A tyrosine exposed on a helix marked this site on the target, a putative thioesterase domain-containing protein from Gammaproteobacteria. The binder was a nanobody (VHH). Every structure and every effect on binding described here was computed, not measured.

Target sequence: MNGQQQQRLQAFSQQAITAIPLLQSMDVRFTAFSDYSLRVDMPLAPNINDKNTGFGGSIVALATTAGWAMLQLLMQGLSRDYQVLIVESHIRYLAPVTANCYALASVTESAMCAFYKMLNQRGSGRMTIQTGIEQDGRQLAVFTGTYKVTQRLPG

Starting nanobody: DVQLVESGGGLVQPGGSLRLSCVASGFTISDYAIGWVRQAPGKGLEWVSYIINGHLKVYADSVEGRFAISRDNAKNTLYLQMNRLKPEDTAVYYCAKEYFTDRETGEPVVDIAGQGTQVTVSS

Predicted structure:
Amino acid sequence: MNGQQQQRLQAFSQQAITAIPLLQSMDVRFTAFSDYSLRVDMPLAPNINDKNTGFGGSIVALATTAGWAMLQLLMQGLSRDYQVLIVESHIRYLAPVTANCYALASVTESAMCAFYKMLNQRGSGRMTIQTGIEQDGRQLAVFTGTYKVTQRLPG
Amino acid sequence: DVQLVESGGGLVQPGGSLRLSCVASGFTISDYAIGWVRQAPGKGLEWVSYIINGHLKVYADSVEGRFAISRDNAKNTLYLQMNRLKPEDTAVYYCAKEYFTDRETGEPVVDIAGQGTQVTVSS
Repeated sequence: MNGQQQQRLQAFSQQAITAIPLLQSMDVRFTAFSDYSLRVDMPLAPNINDKNTGFGGSIVALATTAGWAMLQLLMQGLSRDYQVLIVESHIRYLAPVTANCYALASVTESAMCAFYKMLNQRGSGRMTIQTGIEQDGRQLAVFTGTYKVTQRLPG
Repeated sequence: DVQLVESGGGLVQPGGSLRLSCVASGFTISDYAIGWVRQAPGKGLEWVSYIINGHLKVYADSVEGRFAISRDNAKNTLYLQMNRLKPEDTAVYYCAKEYFTDRETGEPVVDIAGQGTQVTVSS
């Protein structure tokens, strides 16, 4: 990731945390972005449950954010007039989160091509994104989010 | 100043090939979605192909398999290789830095940086 890409990710991070105060409370960090994937880190300490493991609500919020942010970053290459909203999600918890964790959101190239064709033809589209919650390279939860992307109307 | 200069159009018979070029100045093309739109006589703008950040190439159904988009980052230049050309490919082709499809009309809205380049396919 070159200096321009790092600055772009940092600028997005600042905007997201300002716009969504819960992300500040969770102390999330956007740490790596590539063509089709985004990593978002979350420390355990502010996100513990009553058993001192990762709070399920924070885990869902982290996974939701990762897919949303990845789409927002990808949309910057097309237009700044799009909005991204999650419309459906599913999560399966596989094991407790016991340390700092991260979300990895990713999509295939073919899914992105299909999405961009829909967006270019209709001005809106839907994207389903699978996001893993990982700790030390182990997947502790699997999340699937469906996001609606629409052009923001003027005014 | 941001500029996009298209070239490479011309008259060609059906089944022929052309290669369009778009030289960009005032910005780095690899930092943006960049691509091609076209306007056939008496028709609205039609989106053709673009490259999004990270090298993803997307094509309209009408050209997929026949056209190939590419870029040369060292020359800050975008290309469109057009093969097996058909009369319905006749249009003015424009290079566009940023665009979106208007949700109500279904047409691309683009930053157009030049006069475009005419492609005419006729026997």

Residues are numbered sequentially along each chain, not by an antibody scheme. In the starting model that tyrosine, target Tyr116, lay against binder Ile52, Leu56 and Val58. A turn along the helix, target Asn120 met binder Trp47, Tyr50, Tyr99 and Thr101, while target Lys117 formed salt bridges with binder Asp61 and Glu64. Each variant carried one binder mutation and was compared with the baseline, the best design up to that point.

## Variant 1: Phe100Thr

Phe100Thr was predicted to bind more weakly than the starting design. The phenylalanine, in the binder's CDR3 loop, had rested against target Gln151, and with threonine the complex could not be modelled reliably. A small polar side chain probably could not replace the ring's broad packing surface.

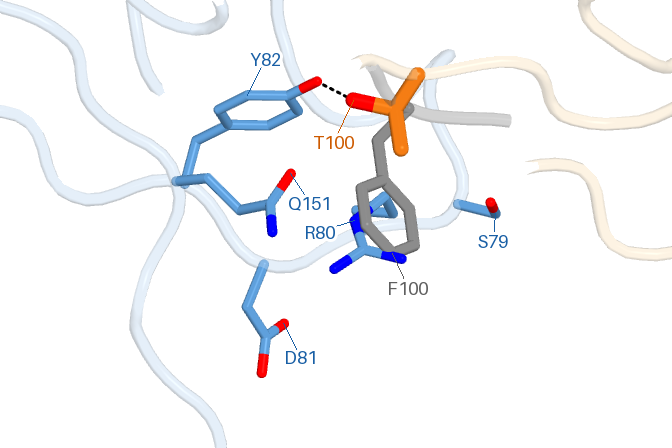
Phe100Thr near target Arg80, Tyr82 and Gln151, with the old side chain gray, the new one orange and target residues blue. These views use one predicted model apiece and draw its polar contacts as dashes; a bond that most other predictions lack is treated as absent in the text.

## Variant 2: Ala33Phe

The calculation disfavored Ala33Phe. This CDR1 alanine had come close enough to target Gly77 for their backbones to hydrogen-bond. Such a close approach may leave no room for a phenyl ring, although the variant gave no dependable structure to confirm a clash.

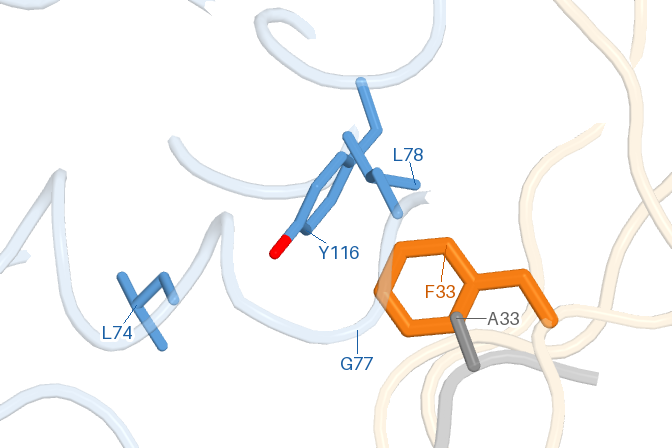
Ala33Phe with target Leu74, Gly77, Leu78 and Tyr116.

## Variant 3: Tyr99Leu

Tyr99Leu brought a predicted loss. The CDR3 tyrosine had lain against target Asn120, and the binder's placement became uncertain without it. A flat ring may cover the asparagine's planar amide better than a branched aliphatic group can.

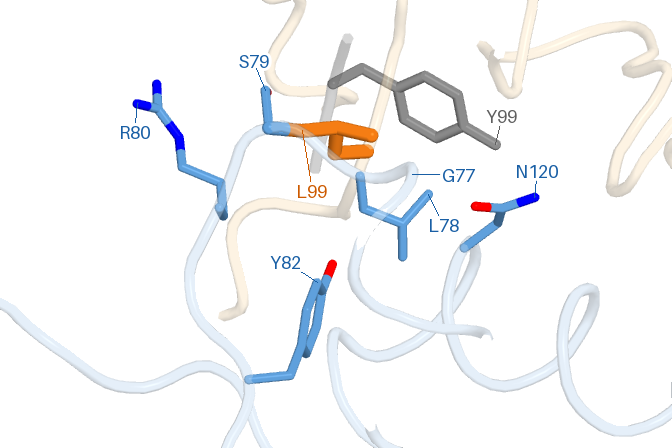
Tyr99Leu shown with target Leu78, Arg80, Tyr82 and Asn120.

## Variant 4: Gly54Leu

Gly54Leu left predicted binding about the same. The CDR2 glycine had no consistent partner, whereas leucine reached target Gln5. Elsewhere, binder Asn53 met target Leu74, and the backbones of binder Tyr59 and Thr101 gained hydrogen bonds to target Lys117 and Asn120, respectively. The added contacts brought no net benefit, and glycine was kept.

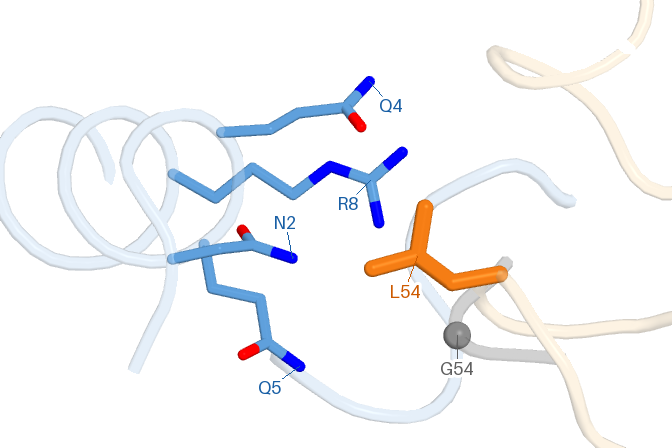
Gly54Leu near target Asn2, Gln4, Gln5 and Arg8, with the old binder laid onto the new pose.

## Variant 5: Leu56Asn

Leu56Asn was predicted to destabilize the complex. The CDR2 leucine had sat on the helix face formed by target Glu109, Met112, Cys113 and Tyr116. The variant had no well-defined binding mode. Asparagine is of similar size but polar, so it probably suited this largely nonpolar patch less well.

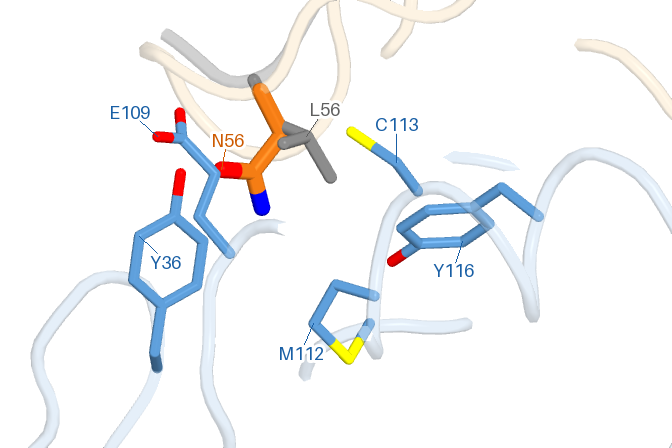
Leu56Asn laid onto the earlier design's pose, beside target Glu109, Met112, Cys113 and Tyr116.

## Variant 6: Asp31Leu

Weaker binding was predicted for Asp31Leu. The CDR1 aspartate had hydrogen-bonded to Gln4, near the target's amino terminus. A leucine side chain cannot make that bond, which may explain the result, but the model was too uncertain to show its contacts.

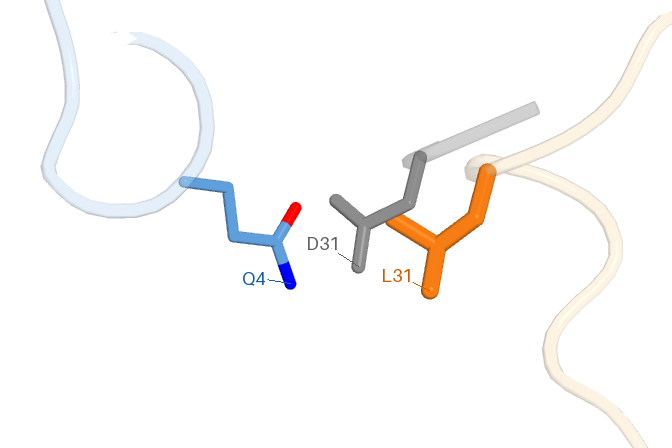
Asp31Leu beside target Gln4.

## Variant 7: Thr101Phe

Thr101Phe was predicted to bind far more tightly. The CDR3 threonine had hydrogen-bonded to the backbone of target Asn120 and touched target Arg122 and Gly123. Phenylalanine gave up that bond but spread over target Asn120, Gln121, Arg122 and Gly123, keeping its own backbone hydrogen bond to target Gln151. Binder His55 also gained packing against target Tyr36, and binder Asp111 a salt bridge with target Arg80. Covering the end of the helix with a ring apparently outweighed the lost polar contact, perhaps helped by these more distant changes. This variant became the baseline.

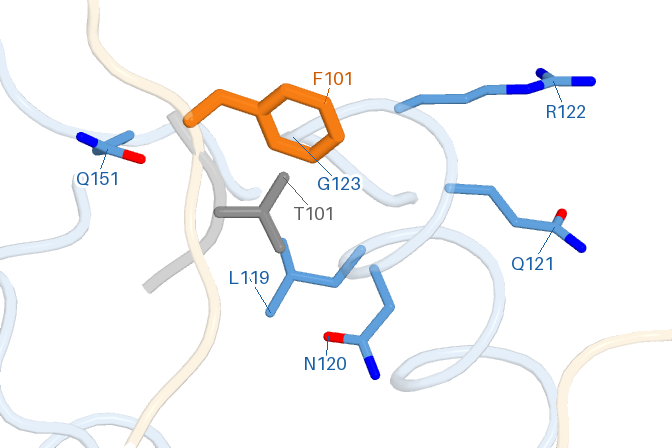
Thr101Phe with target Asn120, Gln121, Arg122, Gly123 and Gln151.

## Variant 8: Asn53Ile

Against the new baseline, Asn53Ile was a predicted loss. The CDR2 asparagine had both hydrogen-bonded to and leaned on target Tyr116. Isoleucine touched target Gly77 instead, and nearby binder His55 lost its hydrogen bond and packing with target Tyr36. The amide seemed to help position this part of the loop.

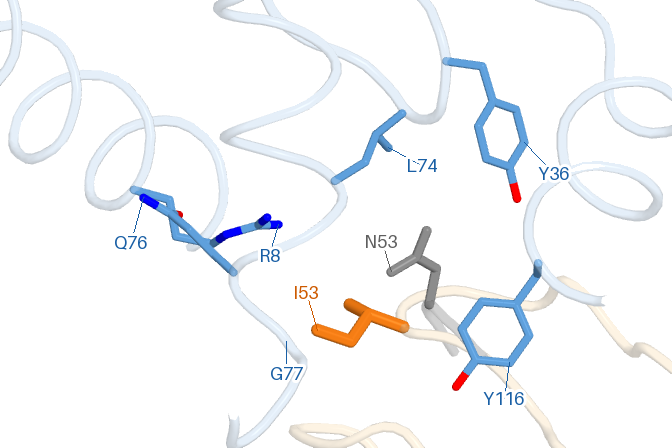
Asn53Ile among target Tyr36, Leu74, Gly77 and Tyr116.

## Variant 9: His55Gly

His55Gly was strongly disfavored by the calculation. The histidine had packed against target Tyr36 and hydrogen-bonded to both it and target Glu109, whereas glycine made no lasting contact. Binder Val58 shifted from target Cys113 to Lys117, and the salt bridge from binder Asp111 to target Arg80 disappeared. Besides removing the imidazole's interactions, glycine may have loosened CDR2.

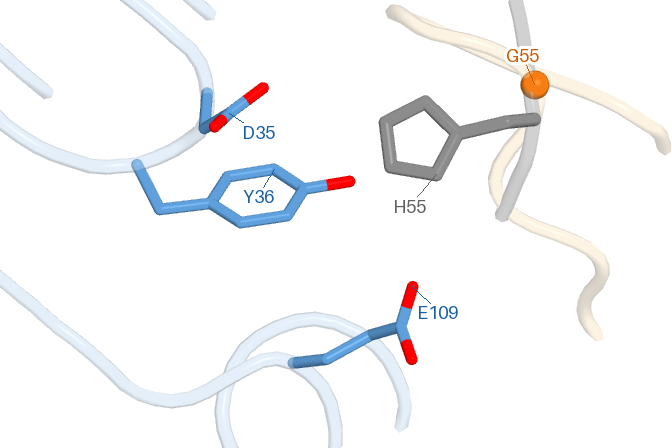
His55Gly opposite target Asp35, Tyr36 and Glu109.

## Variant 10: Tyr99Gln

Tyr99Gln produced a large predicted loss. It removed the ring that lay on target Asn120, and no trustworthy arrangement of the complex emerged. Glutamine could in principle hydrogen-bond to an asparagine, but a flexible polar chain appeared to be a poor substitute for aromatic packing.

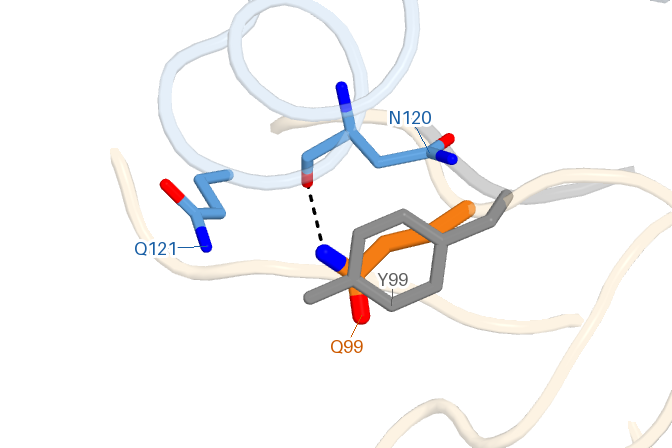
Tyr99Gln next to target Asn120 and Gln121.

## Variant 11: Ile52Leu

The Ile52Leu variant was predicted to bind more weakly. Both side chains packed against target Tyr116 from the start of CDR2, so the contacts did not explain the difference. Moving the branch point may have subtly worsened the fit.

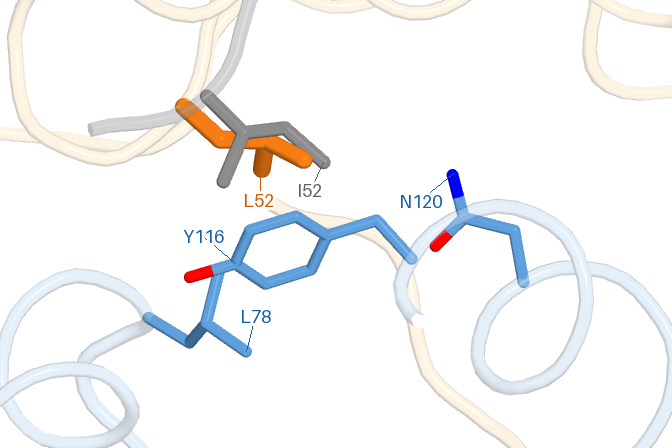
Ile52Leu with target Leu78, Tyr116 and Asn120.

## Variant 12: Ala33Ser

Ala33Ser was essentially neutral in the calculation. In this baseline the alanine only grazed target Gly77 and Leu78, and serine just brushed Leu78. The position seemed to tolerate another small residue while offering the hydroxyl nothing useful, and alanine stayed.

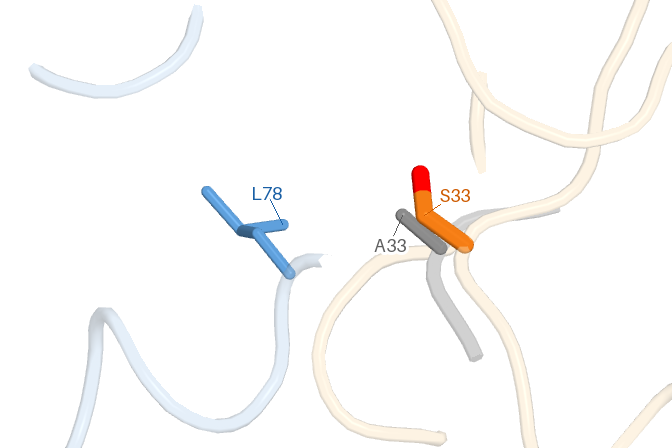
Ala33Ser beside target Leu78.

## Variant 13: Leu56Arg

Leu56Arg was predicted to destabilize the complex severely. Leucine had nestled among target Tyr36, Glu109, Met112, Cys113 and Tyr116, and the arginine variant could not be placed with confidence. Despite the nearby glutamate, a long charged side chain was probably too costly to bury here.

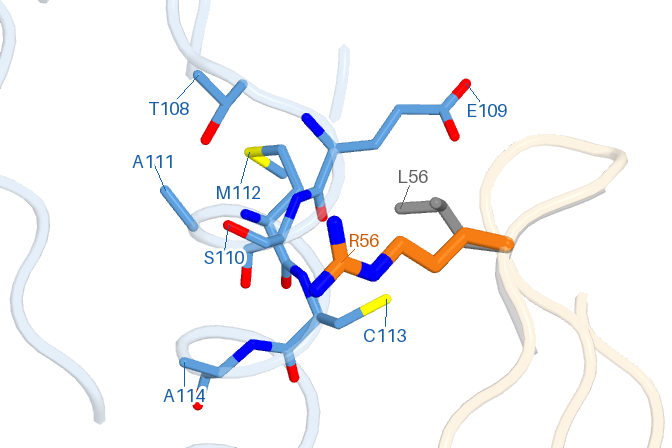
Leu56Arg laid onto the earlier design's pose, near target Glu109, Met112 and Cys113.

## Variant 14: Tyr99Leu

Tyr99Leu, now tested in the design carrying Phe101, was predicted to bind far more weakly. The tyrosine had still rested on target Asn120, and its replacement again left the binding geometry unresolved. Since neither leucine nor glutamine could stand in for it, the ring's shape was a likelier requirement than hydrophobicity or polarity alone.

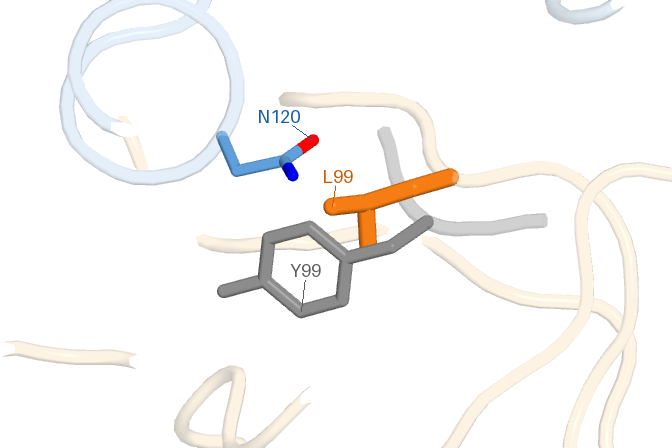
Tyr99Leu next to target Asn120.

## Variant 15: Ile52Tyr

Ile52Tyr gave a predicted gain. Tyrosine preserved isoleucine's contact with target Tyr116, extended to target Leu78 and hydrogen-bonded to target Asn120. In addition, binder Val58 picked up target Lys117, and binder Glu98 hydrogen-bonded to the backbone of target Arg80. The longer, hydroxyl-tipped side chain apparently reached partners that neither isoleucine nor leucine could. The mutation joined Thr101Phe in the baseline.

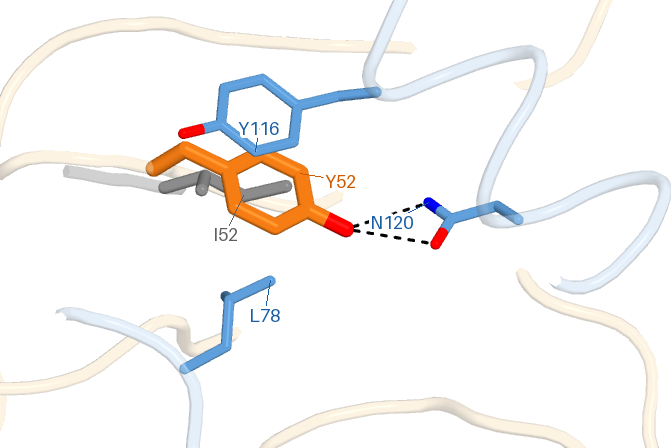
Ile52Tyr with target Leu78, Tyr116 and Asn120.

## Variant 16: Leu56Pro

The calculation heavily disfavored Leu56Pro. Leucine had covered target Glu109, Met112, Cys113 and Tyr116, and no reliable complex was found with proline. Although nonpolar, proline is short and restricts the backbone. Like asparagine and arginine, it probably failed to reproduce leucine's snug hydrophobic fit.

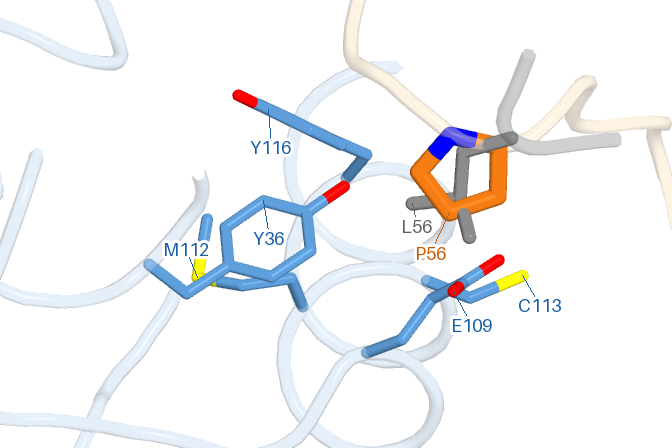
Leu56Pro with target Tyr36, Glu109, Met112, Cys113 and Tyr116.

## Variant 17: Arg103Pro

A large loss was predicted for Arg103Pro. The CDR3 arginine had lain along target Gln151 and Leu153, whereas proline touched only target Pro154. A new contact between binder Leu56 and target Tyr36 did not compensate. Proline lacks both arginine's reach and a backbone NH, and it may have reshaped the loop beside the target's carboxy-terminal segment.

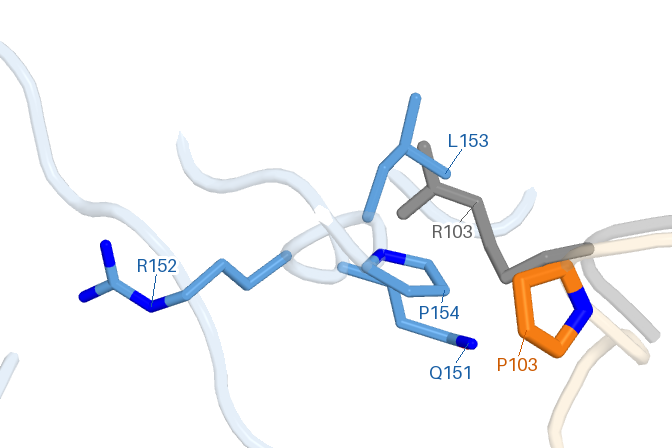
Arg103Pro alongside target Gln151, Arg152, Leu153 and Pro154.

## The final design and what the predictions favor

The best design was Ile52Tyr/Thr101Phe, which was predicted to bind far more tightly than the starting nanobody and had a confidently modelled interface.

Final nanobody: DVQLVESGGGLVQPGGSLRLSCVASGFTISDYAIGWVRQAPGKGLEWVSYIYNGHLKVYADSVEGRFAISRDNAKNTLYLQMNRLKPEDTAVYYCAKEYFFDRETGEPVVDIAGQGTQVTVSS

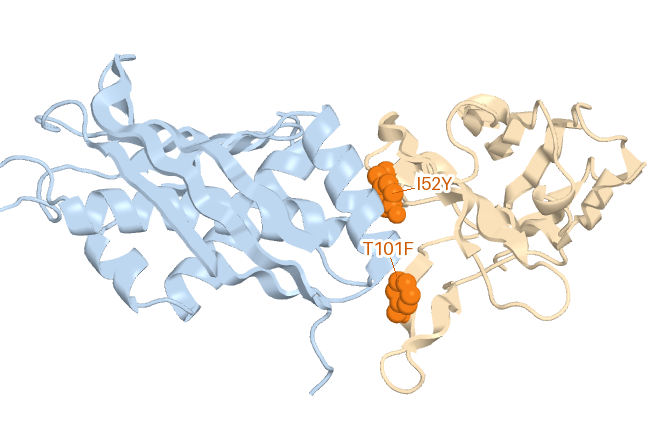
The whole final complex, with the target pale blue, the binder pale orange and the Ile52Tyr/Thr101Phe side chains as orange spheres.

The predictions favored aromatic coverage of the target helix from Tyr116 to its end. On the binder, that meant tyrosine at 52 to link target Leu78, Tyr116 and Asn120, tyrosine at 99 against target Asn120, and phenylalanine at 101 across target Asn120 to Gly123. Earlier on the helix, they favored binder Leu56 on the patch around target Met112, with polar Asn53 and His55 supplying hydrogen bonds to target Tyr36, Glu109 and Tyr116.

Around this core, the results supported keeping binder Asp31, Phe100 (which ended up against target Arg80) and Arg103, along with a small residue at 33. Binder Asp61 and Glu64 paired with target Lys117, and binder Asp111 with target Arg80, although no mutation tested these acids directly. The calculations argued against non-aromatic replacements at binder positions 99 and 100, polar or charged residues at 56, proline at 56 or 103, a bulky ring at 33, and removing the hydrogen-bonding side chains at 31, 53 and 55.